Engineer: The target is a bacterial DNA-binding transcriptional regulator of the LysR family, with this sequence: MIRNELSELSAFATVAQERSFTRAAARLGMSQSALSHSMRGLEKRLGVQLLARTTRSVSPTAAGATLLQELAPALERIAHSVAETRNQRERPAGRIRLIVPRLVAQW

The starting nanobody, numbered sequentially along its chain, is: QVQLVESGGGLVQAGGSLRLSCAASGITDGIFWMAWYRQDPGKQRALVARIIIESIISYDDSVKGRFTISRDNAKNTVHLQMNSLKPEDTAVYYCNALDLLAGEPYWGQGTQVTVSS

The predicted pose of the binder on its target:
């Protein structure tokens, strides 16, 4: 199911940006071991290393950086679509547009 | 309570340069991607450049080789160095921060860039 892969890709993006499993795990609300296991699972399924792990550092591999660069427009579109949908839940329906046209024009 | 404040816009002759800056405050708990968008009159906002980390940067094709995005991690500031400016670069430029984990895009108020021929 695509749900688990989206979650893992978001976690990968977090690790790549933080360059630290400890900080990424804290931000994701996960244990460090669960995050590390999840990332190894993602890499195994894709057949490629996405993160280079040395004694004291984590960084994206060339493949990891390429994946993030290609995923970024898709992840941004998903995030923006979710935010727009959330705003529609808050909007009044119908006729209210006619009452305050000058306040609406700014967007 | 994320706030983005752009600066550095203005009027410049074609071939000239400008440096836009965006200071971000209130971004402490999430993963955020920083970007510059621009909006031509009568069009939707379009991506100009995005930075995730220093080694993961994207540019719109129309600005590659002329514009450079960078970020100062210590100050949560992003910059757009715009060289070899053309009249078609005239637009309102918006700073954008996306909190990827929360799915929340944040926008600055925009800064006008006008390139005269």
């Amino acid at each position: 199911m695509i749900r688990n892969e989206l979650s893992e890709l978001s976690a990968f993006a977090t690790v790549a940006q933080e360059r630290s499993f400890t900080r990424a795990a804290a931000r994701l609300g996960m244990s460090q071991s669960a995050l590390s296991h999840s990332m190894r699972g993602l890499e195994k399924r894709l057949g490629v290393q996405l993160l280079a792990r040395t004694t004291r550092s984590v960084s994206p591999t060339a493949a990891g950086a390429t994946l993030l660069q290609e995923l970024a427009p898709a992840l941004e579109r998903i995030a923006h679509s979710v935010a727009e949908t959330r705003n529609q839940r808050e909007r009044p329906a119908g006729r209210i547009r006619l009452i305050v046209p000058r306040l609406v024009a700014q967007w | 309570q994320v706030q983005l404040v752009e600066s550095g816009g203005g009027l410049v002759q074609a071939g000239g340069s400008l440096r836009l800056s965006c200071a971000a405050s209130g971004i402490t708990d999430g993963i955020f991607w920083m970007a510059w968008y621009r909006q031509d009159p009568g069009k939707q906002r379009a991506l100009v450049a995005r930075i995730i980390i220093e080694s993961i940067i994207s540019y719109d094709d129309s600005v590659k080789g002329r514009f450079t995005i960078s970020r100062d991690n210590a100050k949560n500031t992003v910059h757009l160095q715009m060289n070899s400016l053309k009249p078609e670069d005239t637009a309102v430029y918006y700073c954008n921060a996306l909190d990827l984990l929360a799915g929340e895009p944040y926008w600055g108020q925009g800064t006008q860039v006008t390139v005269s021929s």

Analyst: Every structure and outcome here reflects how a computational model sees the interface, and none is a laboratory measurement.

Engineer: The first round pairs F32->T in the binder's CDR1 with P105->H in CDR3. What happens?

Analyst: Predicted affinity falls. In the starting design, F32 makes a backbone hydrogen bond to target Q17, and P105 rests against target H80 and A83. The variant has no reliable modelled placement, and the loss can't be assigned to either mutation.

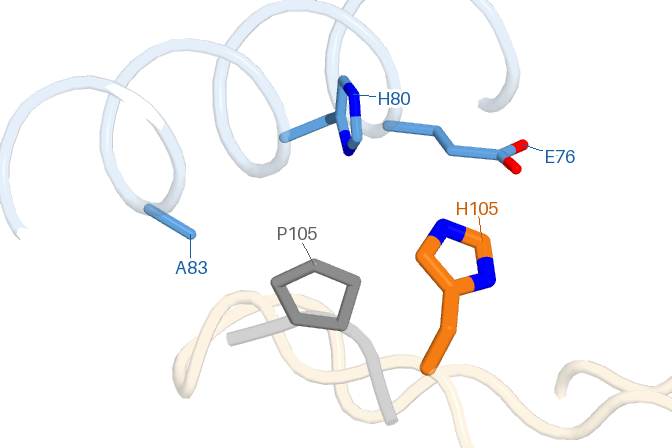
P105->H near target E76, H80 and A83, with the old side chain gray, the new one orange and target residues blue. Here and below, any dashes link polar atoms that lie close in one sampled model; the text goes by what most predictions agree on, which may be fewer bonds.

Engineer: What about W33->F in CDR1, alone?

Analyst: That is predicted to be damaging. W33 lies across A72, L75 and E76 on a target helix, and with phenylalanine the binding arrangement becomes uncertain. The smaller ring probably can't cover the same surface, so the starting design stays as the working design.

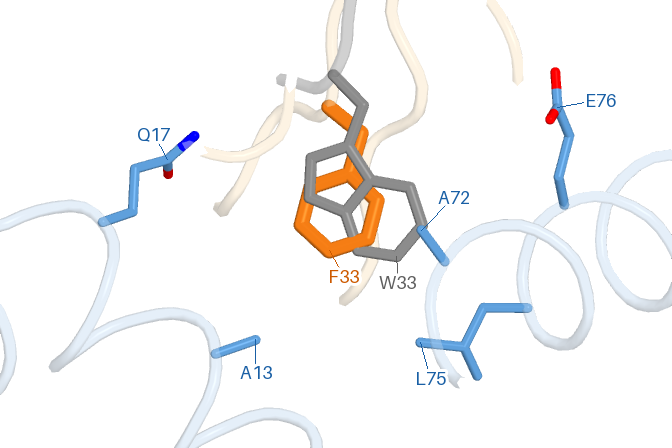
W33->F with target A13, Q17, A72, L75 and E76.

Engineer: And D29->L with F32->S, both in CDR1?

Analyst: The predicted effect is negative. Binder D29 and F32 hydrogen-bond through their backbones to target R27 and Q17, respectively, and the variant can't be placed with confidence. Backbone bonds need no particular side chain, so a change in loop shape is one possible cause.

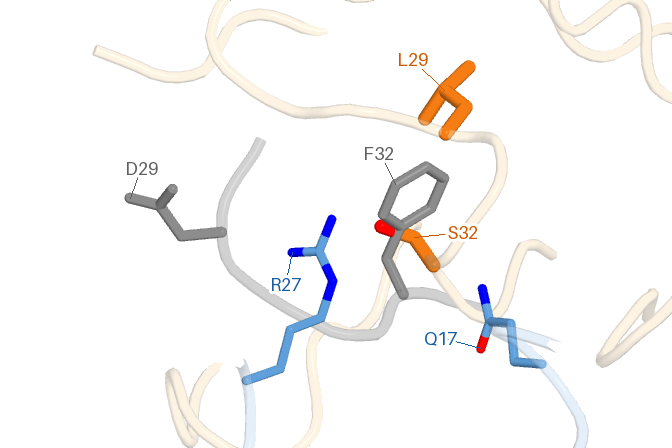
D29->L and F32->S laid onto the earlier design's pose, beside target Q17 and R27.

Engineer: Suppose F32->S comes with W33->F.

Analyst: Predicted affinity drops, and the pair is discarded. It shrinks neighboring aromatics that face target Q17 and the A72 to E76 stretch, and no dependable pose emerges. W33->F is unfavorable by itself, so this says little about the serine.

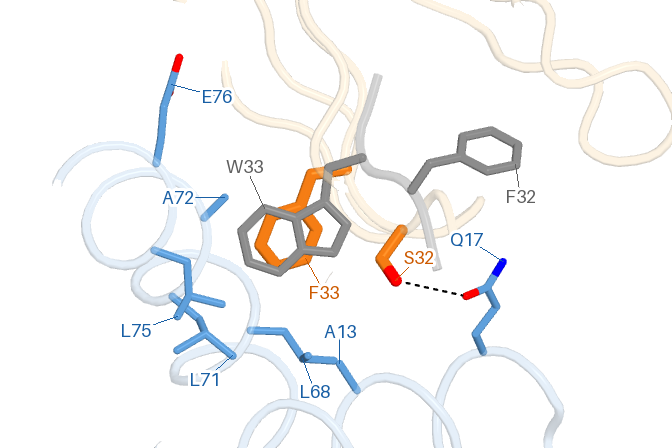
F32->S and W33->F near target Q17, A72, L75 and E76.

Engineer: How do I56->K in CDR2 and L98->S in CDR3 fare?

Analyst: Together they are predicted to be damaging. I56 sits against target A65, L68 and Q69, and L98 against E76 and A79. The variant's position is unresolved. Both mutations put polar groups where hydrocarbon meets the target, a plausible cost, though their shares can't be separated.

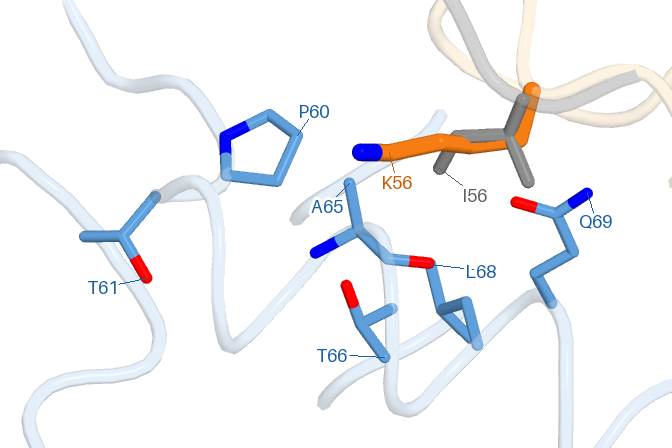
I56->K laid onto the earlier design's pose, near target A65, L68 and Q69.

Engineer: What does P105->A do in CDR3?

Analyst: It is predicted to be tolerated, with no clear gain, so it isn't kept. Proline's contact with target H80 and A83 dwindles to a graze of H80, and binder E104 loses its salt bridge to target R86. Binder W107 now meets H80, which may compensate.

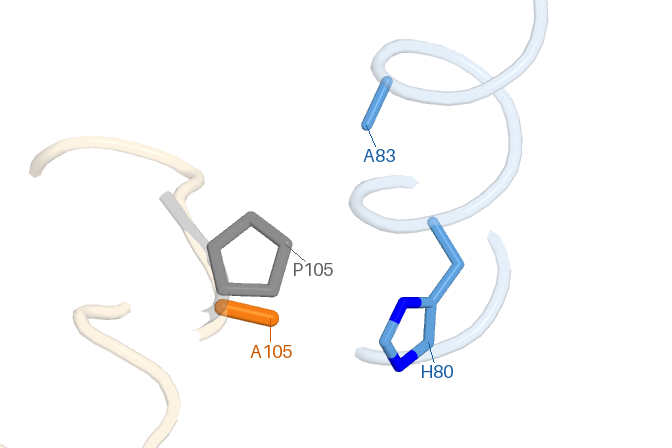
P105->A beside target H80 and A83.

Engineer: And L98->F, in the same loop?

Analyst: Predicted affinity rises, and this becomes the working design. Leucine contacts target E76 and A79, whereas phenylalanine meets L75 and A79, a more hydrophobic pairing that likely suits the ring. The binder also shifts. Its F32 gains contact with target A13 and L68, while its I31 trades packing against T14, Q17 and E18 for a backbone hydrogen bond to Q17. The benefit may come partly from that rearrangement.

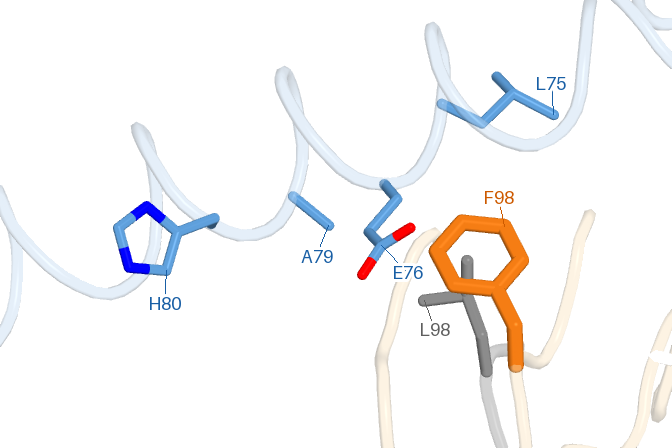
L98->F with target L75, E76, A79 and H80.

Engineer: With F98 in place, what comes of G30->N in CDR1?

Analyst: The predicted effect is neutral, and glycine stays. G30 only brushes target Q17 and R27, while asparagine makes a backbone hydrogen bond to Q17 and a hydrogen bond to R27. Such bonds may do little more than replace those made with water.

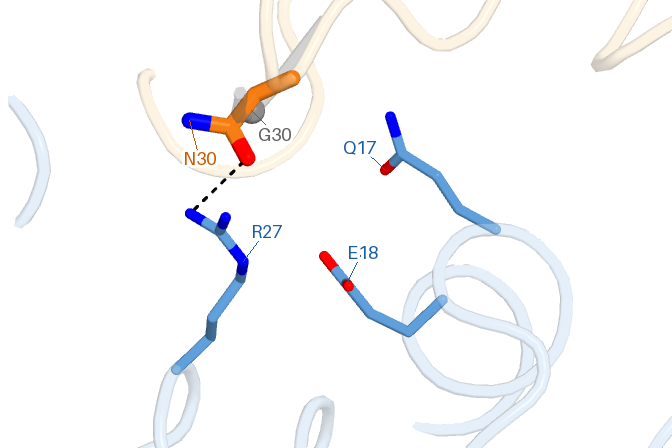
G30->N near target Q17, E18 and R27.

Engineer: What about L100->I in CDR3?

Analyst: That is predicted to be damaging. In the working design, L100 nestles against target A13 and T14. Isoleucine contacts L75 instead, and the binder moves, bringing its F32 onto L75 too. Isoleucine branches closer to the backbone, which may fit the A13 and T14 surface poorly.

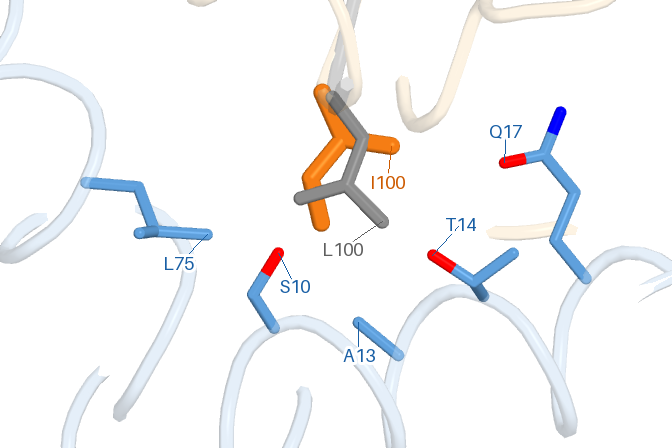
L100->I with target A13, T14 and L75.

Engineer: And R50->K in CDR2?

Analyst: Predicted affinity falls. R50 leans on target A72 and forms a salt bridge with E76, but lysine holds no lasting contact. The pose shifts, costing the hydrogen bond from binder Y37 to E76 and the backbone bonds from binder D29 and I31 to R27 and Q17. New contacts through binder F32 and E54 don't make up for it. Charge alone seems insufficient here without arginine's reach and broad hydrogen-bonding tip.

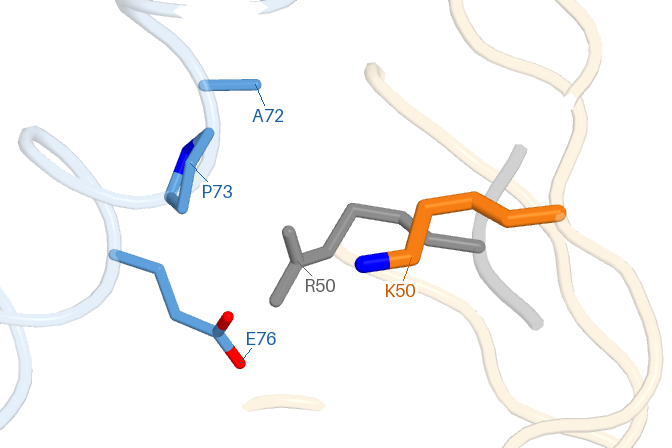
R50->K beside target A72, P73 and E76.

Engineer: How does I53->L with S58->T do, both in CDR2?

Analyst: The pair is predicted to be advantageous and joins F98 in the working design. L53 keeps isoleucine's contact with target Q17 and adds A16. T58 hydrogen-bonds to target Q69, where serine has no stable partner. Binder I52 loses contact with target A72. Better packing, the new bond or both could account for the gain.

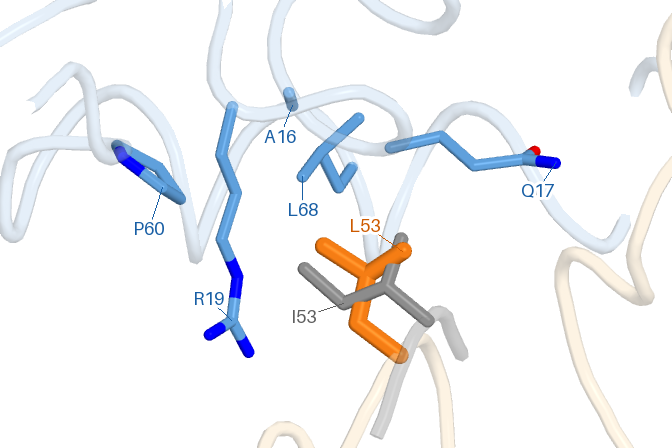
I53->L near target A16, Q17 and P60.

Engineer: On that background, what about I57->H in CDR2?

Analyst: Predicted affinity falls sharply. The backbone of I57 hydrogen-bonds to target Q69, which histidine only skims, and binder R50 loses contact with target A72. Isoleucine may work indirectly, holding the backbone in an extended shape that presents that bond.

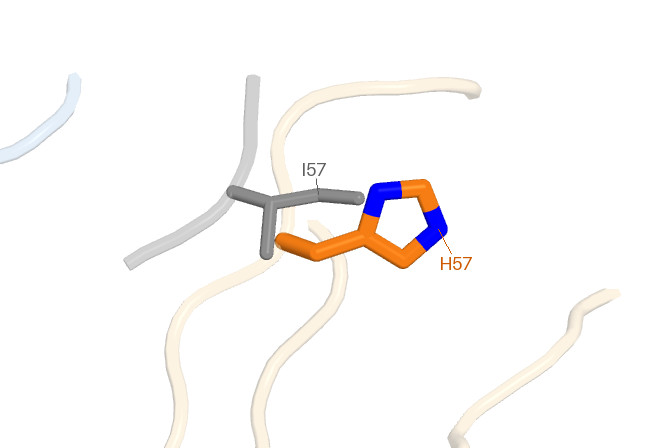
I57->H, with no target residue close enough to be drawn.

Engineer: And I31->L in CDR1?

Analyst: The predicted effect is strongly negative. Either side chain makes only glancing contact with target Q17, so local contacts don't explain it. The binder repositions, and its Y37 and R50 lose their bonds to target E76, with R50 also leaving A72. New packing by binder D29, F32 and W33 doesn't compensate. I31 perhaps helps set the loop's shape.

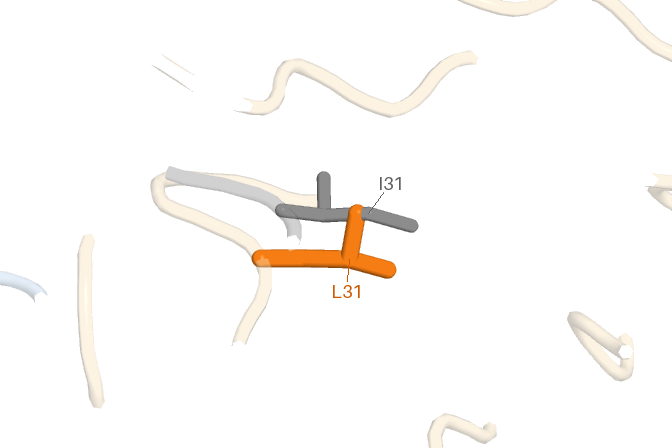
I31->L, with no target residue near enough to be shown.

Engineer: What happens with L101->E in CDR3?

Analyst: It is predicted to be tolerated, with about the same affinity, and leucine is retained. L101 lies along target R27, while glutamate forms a salt bridge with it. Arginine offers both a hydrocarbon stem and a charged tip, so the two interactions may be roughly equivalent.

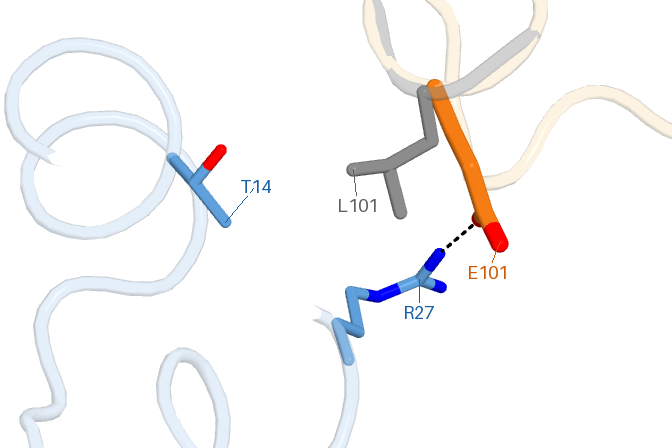
L101->E near target T14 and R27.

Engineer: Back in CDR2, what does L53->Y do?

Analyst: It is predicted to be severely damaging. L53 fits against target A16 and Q17, and with tyrosine no trustworthy arrangement appears. The site accommodates isoleucine and leucine, so the longer, rigid ring may be too bulky.

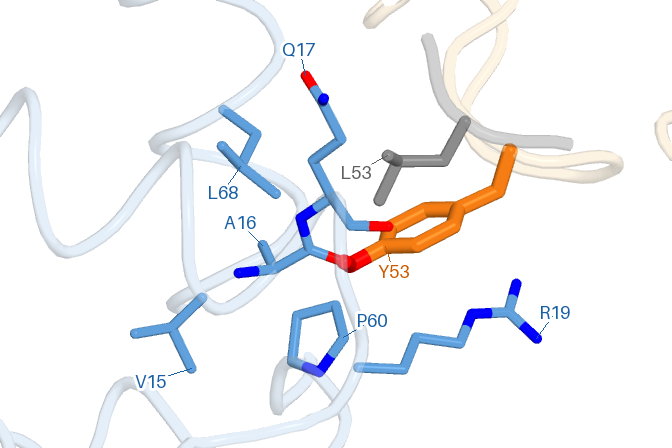
L53->Y with target A16, Q17, R19 and P60.

Engineer: And E54->Y, next to it?

Analyst: Predicted affinity drops steeply. E54 forms a salt bridge with target R19 in the working design, and the variant's placement is uncertain. Losing the negative charge is a likely cause, though the added bulk could also matter.

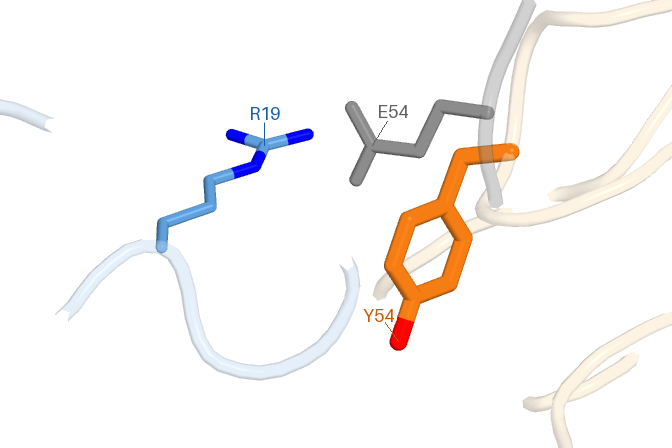
E54->Y laid onto the earlier design's pose, beside target R19.

Engineer: What about G103->I in CDR3?

Analyst: The predicted effect is positive, and the mutation is kept. Glycine hardly reaches target A79, whereas isoleucine settles against both I78 and A79. It probably extends the hydrophobic contact that binder F98 makes along the same helix.

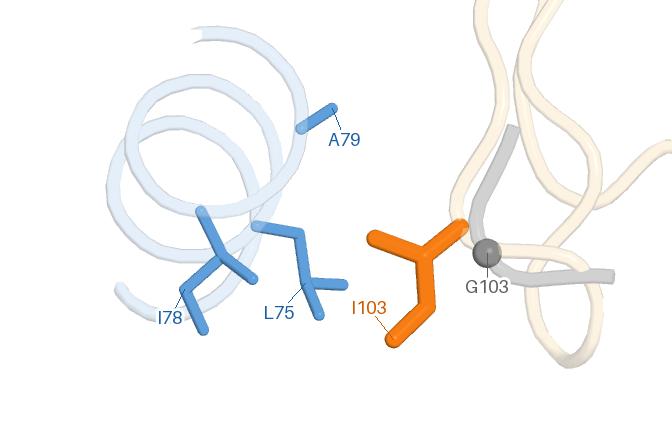
G103->I with target L75, I78 and A79.

Engineer: Which design comes out best overall?

Analyst: The one carrying I53->L, S58->T, L98->F and G103->I. Its predicted affinity is far above that of the start, and its interface is modelled with confidence. Its sequence is: QVQLVESGGGLVQAGGSLRLSCAASGITDGIFWMAWYRQDPGKQRALVARIILESIITYDDSVKGRFTISRDNAKNTVHLQMNSLKPEDTAVYYCNAFDLLAIEPYWGQGTQVTVSS

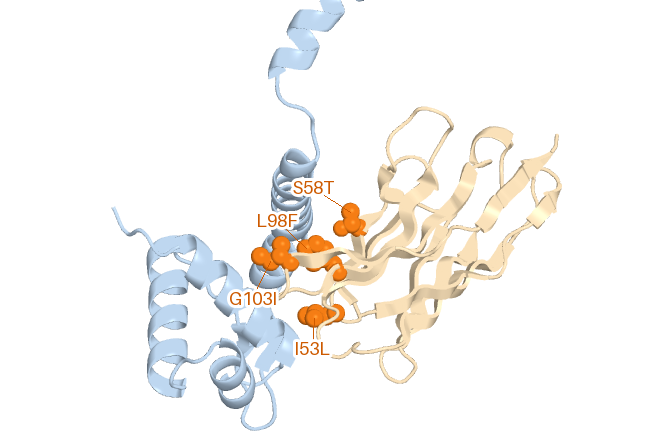
The whole final complex, with the target pale blue, the binder pale orange and side chains that differ from the start as orange spheres.

Engineer: So what does this target want from a binder?

Analyst: The predictions favor hydrophobic cover along the target helix from A72 to A79, supplied by binder W33, F98 and I103. Target E76 is best met by arginine at binder position 50, alongside a hydrogen bond from framework Y37. Near target A65, L68 and Q69, the favored design has I52 and I56 for packing, the I57 backbone for a hydrogen bond, and T58 for another, although T58's benefit is seen only together with L53.

Around target A13 to Q17, the predictions favor F32 and medium-sized aliphatic side chains at binder positions 53 and 100, with the backbones of G30 and I31 bonding to Q17. Glutamate is preferred over tyrosine at binder position 54, near target R19. Positions 30, 101 and 105 look more permissive, and new polar bonds to target R27 bring no clear predicted gain.

The predictions argue against a smaller ring at 33, tyrosine at 53 and histidine at 57. They also disfavor the seemingly conservative I31->L, R50->K and L100->I, each of which shifts the binder's modelled position on the target.